Target, the bacterial sulfur carrier protein ThiS: MKVTLNNDSHEVTPDTTLISFLQKLGQEPKAGMAVAINDEVVPSSEWSERLLEDGDRILLIQATQGG

Starting antibody Fv: VH: QVQLVQSGAEVKKPGSSVKVSCKASGGTFDDYTFGWVRQAPGQGLEWVGSVYPDINLKNYARKFQGRVTITADKSSNIAYMELTSLRFEDTAVYYCARIDDEEAKSIASILNFNYHVWGQGTTVTVSS VL: QSALTQPPSASGSPGQSVTISCTGTYNDVGGYDSVSWYQQHAGKVPKLMIFEDSKRPSGVPDRFSGSKSGNTASLTVSGLQAEDEADYYCSSNDFFYIALVFGGGTKLTVL

In silico complex, binder last:
Amino acid sequence: MKVTLNNDSHEVTPDTTLISFLQKLGQEPKAGMAVAINDEVVPSSEWSERLLEDGDRILLIQATQGG
Amino acid sequence: QVQLVQSGAEVKKPGSSVKVSCKASGGTFDDYTFGWVRQAPGQGLEWVGSVYPDINLKNYARKFQGRVTITADKSSNIAYMELTSLRFEDTAVYYCARIDDEEAKSIASILNFNYHVWGQGTTVTVSS
Amino acid sequence: QSALTQPPSASGSPGQSVTISCTGTYNDVGGYDSVSWYQQHAGKVPKLMIFEDSKRPSGVPDRFSGSKSGNTASLTVSGLQAEDEADYYCSSNDFFYIALVFGGGTKLTVL
Repeated sequence: MKVTLNNDSHEVTPDTTLISFLQKLGQEPKAGMAVAINDEVVPSSEWSERLLEDGDRILLIQATQGG
Repeated sequence: QVQLVQSGAEVKKPGSSVKVSCKASGGTFDDYTFGWVRQAPGQGLEWVGSVYPDINLKNYARKFQGRVTITADKSSNIAYMELTSLRFEDTAVYYCARIDDEEAKSIASILNFNYHVWGQGTTVTVSS
Repeated sequence: QSALTQPPSASGSPGQSVTISCTGTYNDVGGYDSVSWYQQHAGKVPKLMIFEDSKRPSGVPDRFSGSKSGNTASLTVSGLQAEDEADYYCSSNDFFYIALVFGGGTKLTVL
């Protein structure tokens, strides 16, 4: 099945969780990182349980402190 | 200069829905995250969620997930909050608020919770 | 992030200093668990007094100051005036859930 990360297409298997997908791409969970699926923020506590679905649009957001 | 003007008071029955509007004037709309905060009578402030209008990116408090929908209409400069399956404990003043226009003008502003500008509040009363 | 704990009340006489605490679990890695303080007079909308632990928005007098150390954030009001009588709420982002959490509020009375 296909998902997108920041508009780039990726093929994933049906049992792929959000956290396993990010880790496979070298995107380790870190402070100030947020993820949205289909325009809704997914709390980091849910990343290990959120199974990806065909057509999911994943947006990786990294906060930058001001200055 | 930015002003947030909210829709009028609502009286609703349990089990129904309410949709509160927040019109922004005197400034730009699309690049600034809007938050929704409620306050039950005699109680403190409680965050409901937020929206980044440019792409309607939403962030909801877990307590309200499944019952709340927060959206923005860029053509009218109006943010909305809809709360469904109303209960007596949803009786509160609902505020919209906006982050500072000098700060986060990006999608990362969904992570900015510093509400510099506040609407006047909308009283929602859930009564049988 | 767990609940933020504030004392339910605080008081002082005009000209004194009062400090209101806000105790939580603050993860300062990357500076993302910043604390804000809001003032609310009875029947009025909240007003942002302090953000990013210690910064004041334009128009907020410098007798309002904020600090954070370990698990405690503090709002100090010096030169206390009658119009400072209000409810004060701290807030911080919940790092784990990426959400905003408010403290229970502190009613400041000016004697």

The site spans target strand residues such as Ala34 and Leu59, loop residues including Ala31 and Asp39 to Val41, and a helix at Ser44 to Glu46. The heavy chain's CDR-H2 pairs with the backbone of target Asp39 and Val41, CDR-H3 covers a nonpolar patch, and the light chain meets target Ala31 and the helix.

Antibody residues are labelled heavy or light and numbered sequentially along each chain; unlabelled residues belong to ThiS. All structures and outcomes here are computed, and none is measured. Each variant is made from, and compared with, the best design so far, called the template.

## Variant 1

Problem: What happens when heavy leucine 57, in CDR-H2, is mutated to phenylalanine?

Solution: Predicted binding is much weaker. Leu57 on the heavy chain rests against Asp39, whereas the variant has no reliable pose. A rigid ring may fit poorly here.

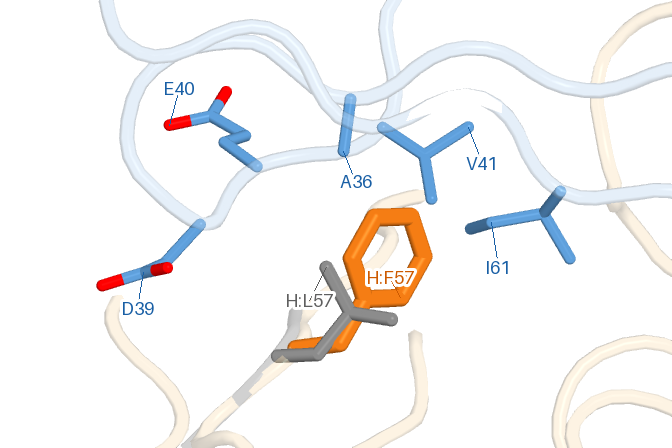
Heavy leucine 57 (gray) to phenylalanine (orange), overlaid on the template's pose, with target Asp39, Glu40 and Val41 among the blue residues. These views use one predicted model apiece and draw its polar contacts as dashes; the discussion ignores those that don't recur across predictions.

## Variant 2

Problem: How does heavy leucine 57 to tyrosine fare?

Solution: It ranks far lower. A hydroxyl could in principle hydrogen-bond to Asp39, but the leucine's packing again gives way to an uncertain pose. Both results suggest that aromatic bulk is unwelcome.

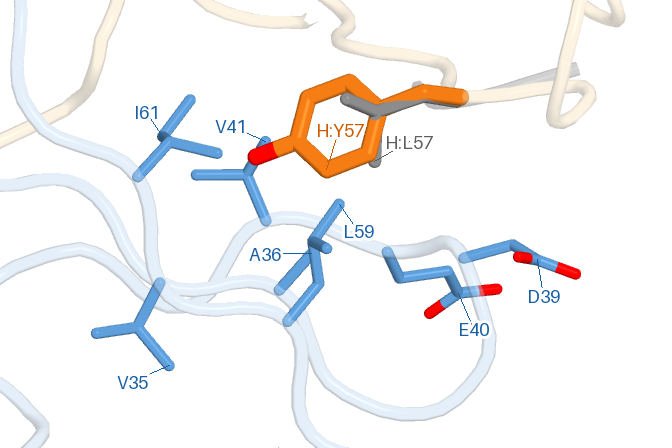
Heavy leucine 57 to tyrosine, near Asp39, Glu40 and Val41.

## Variant 3

Problem: Next door, what does heavy lysine 58 to phenylalanine do?

Solution: It is predicted to be very harmful. The lysine's backbone hydrogen-bonds to those of Asp39 and Val41, while the variant cannot be placed with confidence. Losing a positive charge beside acidic Asp39 and Glu40 may be responsible.

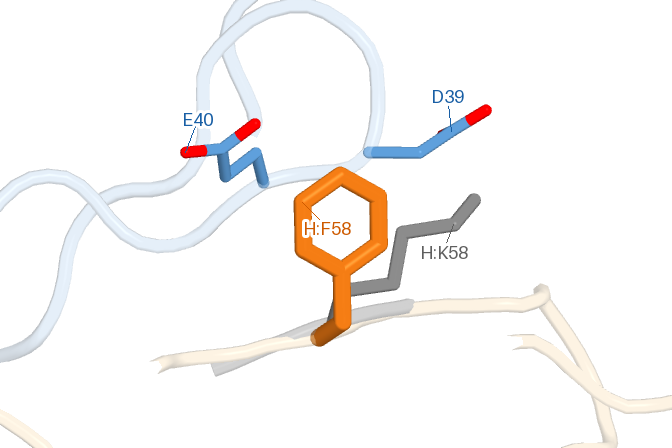
Heavy lysine 58 to phenylalanine, overlaid on the template's pose beside Asp39 and Glu40.

## Variant 4

Problem: What follows from light valine 29 to isoleucine, in CDR-L1?

Solution: The variant underperforms in silico. The valine grazes Ala31, but the larger isoleucine makes no consistent contact. Light Phe96 gains packing on Pro29, Lys30 and Ala31, while light Tyr32 loses it on Gly32 and Ala63, suggesting an indirect effect through shifted loops.

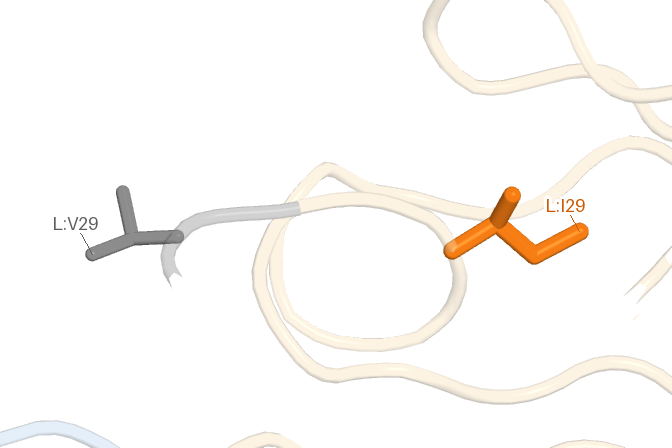
Light valine 29 to isoleucine, with the template overlaid on the new pose and no target residue close enough to draw.

## Variant 5

Problem: In CDR-H3, how does heavy alanine 108 to isoleucine compare?

Solution: It is predicted to destabilize the complex severely. The alanine just brushes Ile61, Gln62 and Ala63, and isoleucine yields no dependable pose. There may be too little room for a branched side chain.

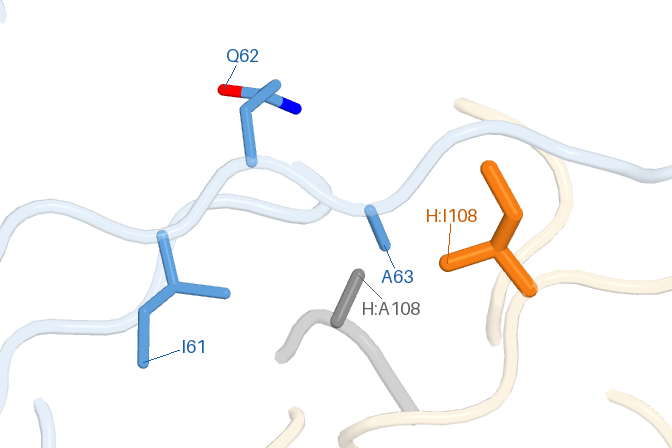
Heavy alanine 108 to isoleucine, overlaid on the template's pose near Ile61, Gln62 and Ala63.

## Variant 6

Problem: What is the effect of light asparagine 93 to arginine, in CDR-L3?

Solution: Predicted binding is stronger, and this variant becomes the template. The asparagine has no lasting contact, and the longer arginine only skims Ala63. Meanwhile, heavy Arg62 loses its salt bridge to Glu46, and light Tyr32 stops packing on Ala31 and Gly32. These contacts do not explain the gain.

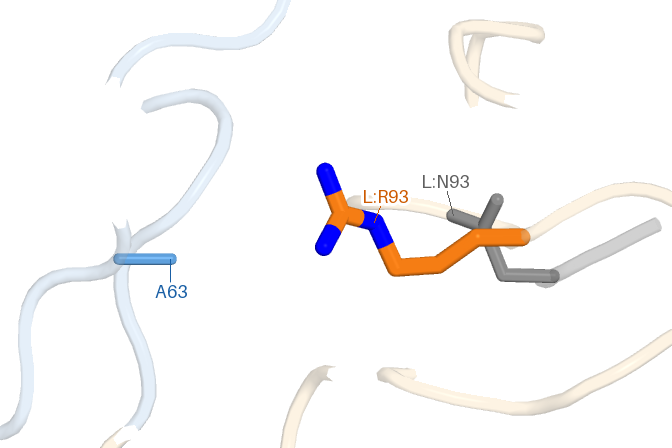
Light asparagine 93 to arginine, beside Ala63.

## Variant 7

Problem: What comes of heavy lysine 58 to glycine?

Solution: The variant ranks far lower. The lysine's backbone pairing with Asp39 and Val41 gives way to an unresolved pose. Glycine removes the charge and may also loosen the backbone.

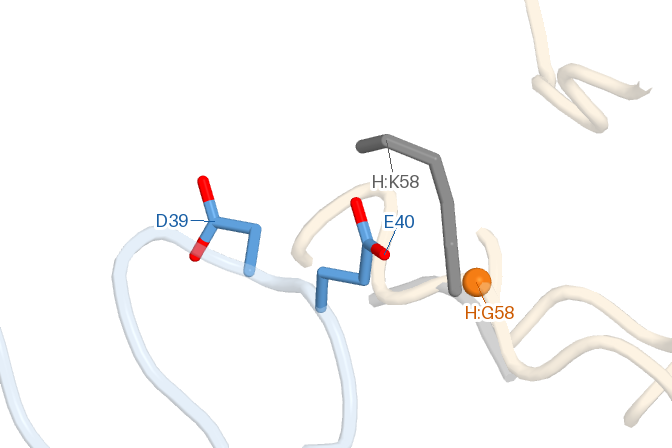
Heavy lysine 58 to glycine, overlaid on the template's pose beside Asp39 and Glu40.

## Variant 8

Problem: How does heavy lysine 58 to isoleucine fare together with heavy isoleucine 107 to methionine, in CDR-H3?

Solution: The pair underperforms badly in silico. In the template, the lysine pairs with the target backbone and heavy Ile107 lies against Ile61; the variant has no trustworthy pose. Charge loss may matter again, but neither mutation is isolated.

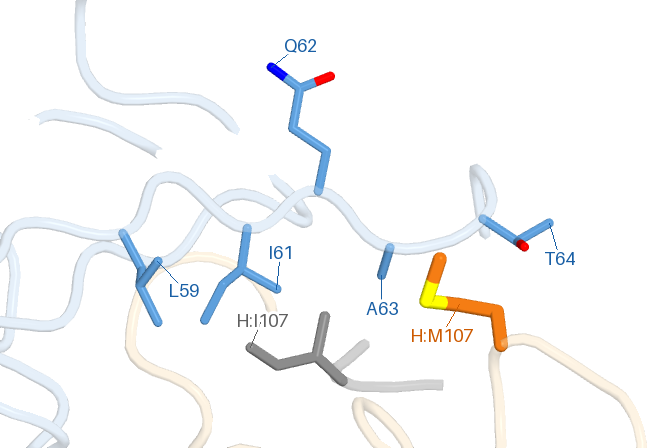
Heavy isoleucine 107 to methionine, overlaid on the template's pose near Leu59, Ile61 and Ala63.

## Variant 9

Problem: What about heavy asparagine 59 to glycine, in CDR-H2, with light tyrosine 97 to phenylalanine, in CDR-L3?

Solution: Predicted binding is far weaker. The asparagine packs against Val41 and the tyrosine against Ser45, but the variant's placement is uncertain. Removing a side chain, a hydroxyl or both could be the cause.

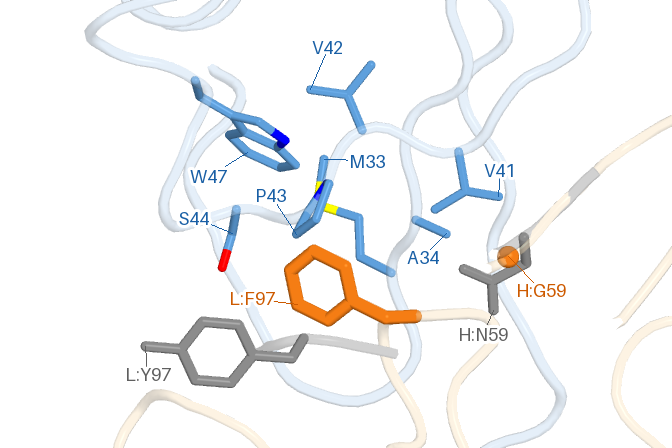
Heavy asparagine 59 to glycine and light tyrosine 97 to phenylalanine, overlaid on the template's pose near Val41, Pro43 and Ser44.

## Variant 10

Problem: What if heavy lysine 58 to glycine accompanies light phenylalanine 96 to tyrosine, in CDR-L3?

Solution: The combination is predicted to be very harmful. The glycine retains the backbone bonds to Asp39 and Val41, so those alone seem insufficient. Light Tyr96 keeps its backbone pairing with Ser44 but loses another hydrogen bond to it, while heavy Leu57 gains packing on Glu40 and light Tyr32 on Ala31. Since the glycine also fares badly alone, the tyrosine's effect is unclear.

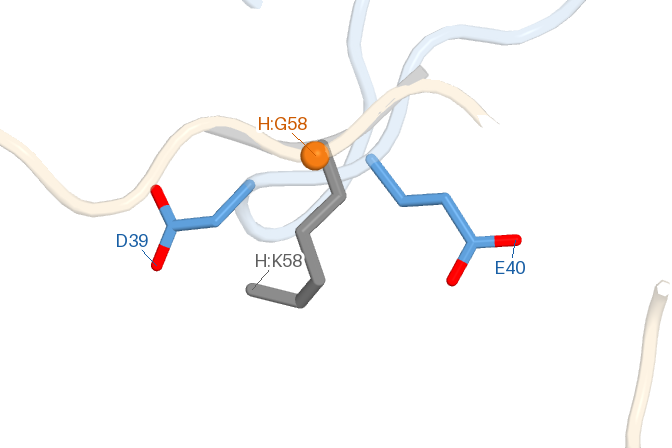
Heavy lysine 58 to glycine, beside Asp39 and Glu40.

## Variant 11

Problem: How does heavy lysine 58 to arginine perform with heavy isoleucine 107 to proline?

Solution: The pair outperforms the template in silico and is carried forward. The arginine preserves the backbone pairing, adds a hydrogen bond to the Asn38 backbone and packs on Asp39. The proline trades packing on Ile61 for a faint touch of Leu59 and Ile61, and heavy Arg62 regains its salt bridge to Glu46. Arginine's charge and extra hydrogen-bond donors plausibly suit this acidic loop, though the credit cannot be divided.

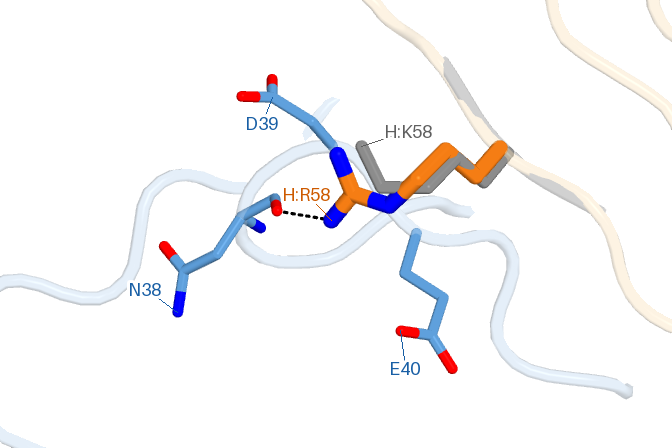
Heavy lysine 58 to arginine, near Asn38, Asp39 and Glu40.

## Variant 12

Problem: In CDR-L3, what does light phenylalanine 95 to tryptophan do?

Solution: It is predicted to be helpful and joins the template. Both rings lie on Ala31 and Gly32. These small residues leave the backbone exposed, and the broader indole may cover it better.

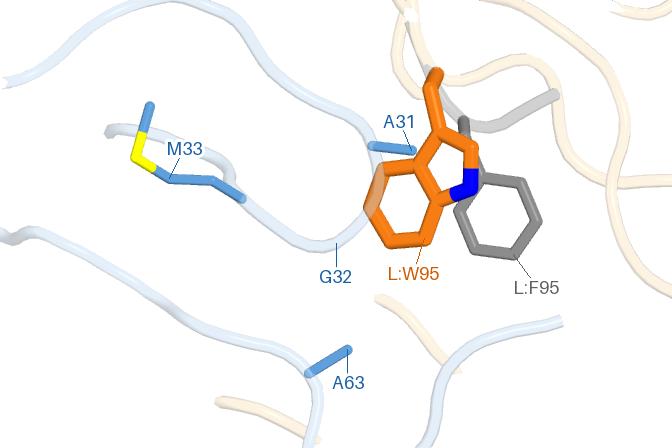
Light phenylalanine 95 to tryptophan, near Ala31, Gly32, Met33 and Ala63.

## Variant 13

Problem: Where does heavy asparagine 59 to histidine rank?

Solution: It ranks lower. Histidine extends the packing from Val41 to Pro43, and heavy Arg58 gains a hydrogen bond to the Asp39 backbone, plus packing and a salt bridge with Glu40. However, the salt bridge from heavy Arg62 to Glu46 disappears. That loss may matter, although variant 6 improves despite it.

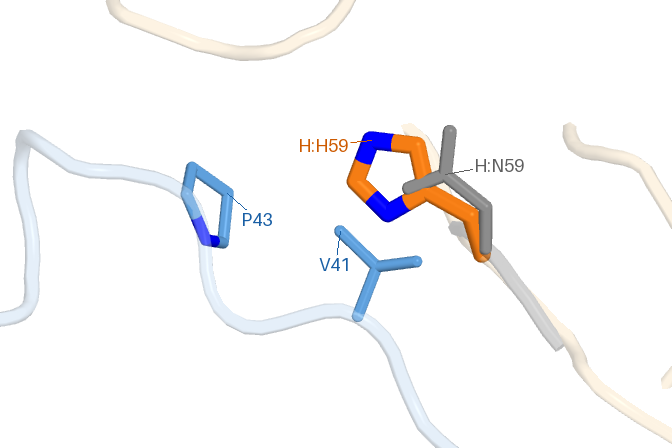
Heavy asparagine 59 to histidine, beside Val41 and Pro43.

## Variant 14

Problem: What results from heavy leucine 111 to tyrosine, in CDR-H3?

Solution: It is predicted to destabilize the complex greatly. The leucine covers Ala34, Ile61 and Ala63; tyrosine gives up Ile61, reaches Gly32 and hydrogen-bonds to the Ala34 backbone. Heavy Ile110 loses packing on Val41, light Phe96 loses it on Ser44, and heavy Arg62 loses its salt bridge. The ring probably displaces the surrounding interface.

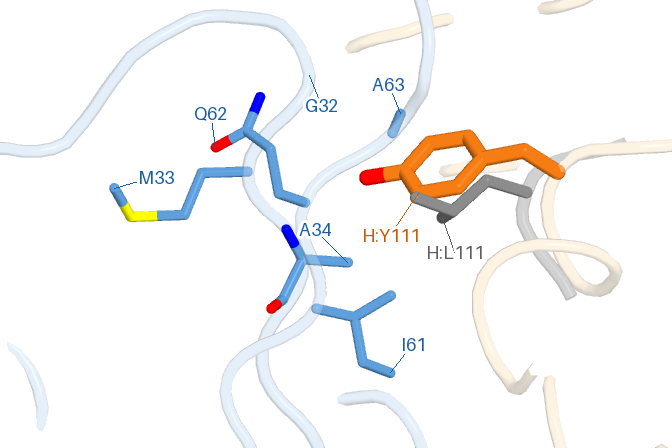
Heavy leucine 111 to tyrosine, near Gly32, Ala34, Ile61 and Ala63.

## Variant 15

Problem: How does light isoleucine 98 to valine, in CDR-L3, compare?

Solution: It is predicted to be harmless, ranking about level, and the template stays. Both side chains pack on Ala34, Val41 and Pro43, so the extra carbon appears dispensable.

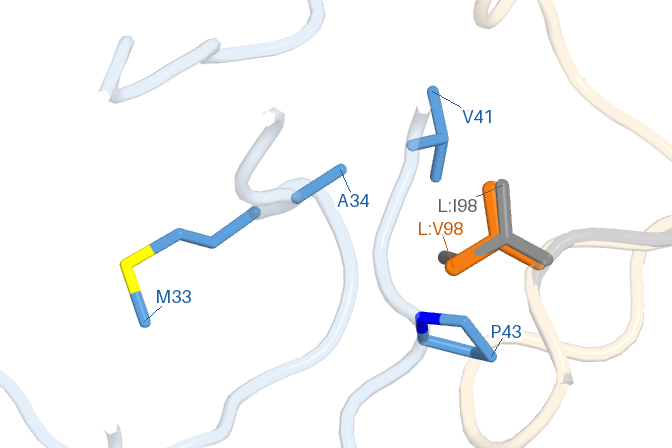
Light isoleucine 98 to valine, near Met33, Ala34, Val41 and Pro43.

## What ThiS wants from a binder

The best design is variant 12, which ranks far above the start and has a confidently predicted interface. It carries heavy Arg58 and Pro107 with light Arg93 and Trp95.

Final sequence: VH: QVQLVQSGAEVKKPGSSVKVSCKASGGTFDDYTFGWVRQAPGQGLEWVGSVYPDINLRNYARKFQGRVTITADKSSNIAYMELTSLRFEDTAVYYCARIDDEEAKSPASILNFNYHVWGQGTTVTVSS VL: QSALTQPPSASGSPGQSVTISCTGTYNDVGGYDSVSWYQQHAGKVPKLMIFEDSKRPSGVPDRFSGSKSGNTASLTVSGLQAEDEADYYCSSRDWFYIALVFGGGTKLTVL

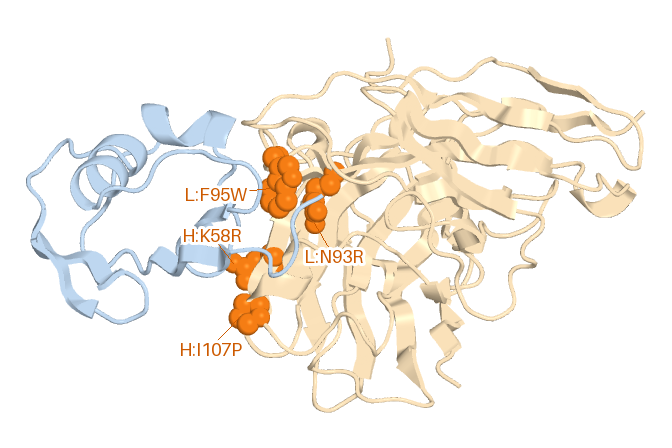
The final complex, with the target pale blue, the binder pale orange and the mutated side chains as orange spheres.

Along Asn38 to Val41, the predictions favor backbone pairing and a long, positive side chain at heavy 58, flanked by heavy Leu57 and Asn59. Heavy framework residues support this edge, with Tyr60 and Gln65 on Glu40 and Arg62 on Glu46.

The nonpolar patch formed by Ala34, Val41, Pro43, Leu59 and Ile61 appears to suit aliphatic side chains: heavy Pro107, Ile110 and Leu111, and isoleucine or valine at light 98. A broad ring is favored at light 95, over Ala31 and Gly32, while light Phe96 and Tyr97 hold the start of the helix. Arginine is preferred at light 93 for reasons that remain unclear.

The predictions argue against uncharged residues at heavy 58, aromatic rings at heavy 57, 59 and 111, and added bulk at heavy 108 or light 29.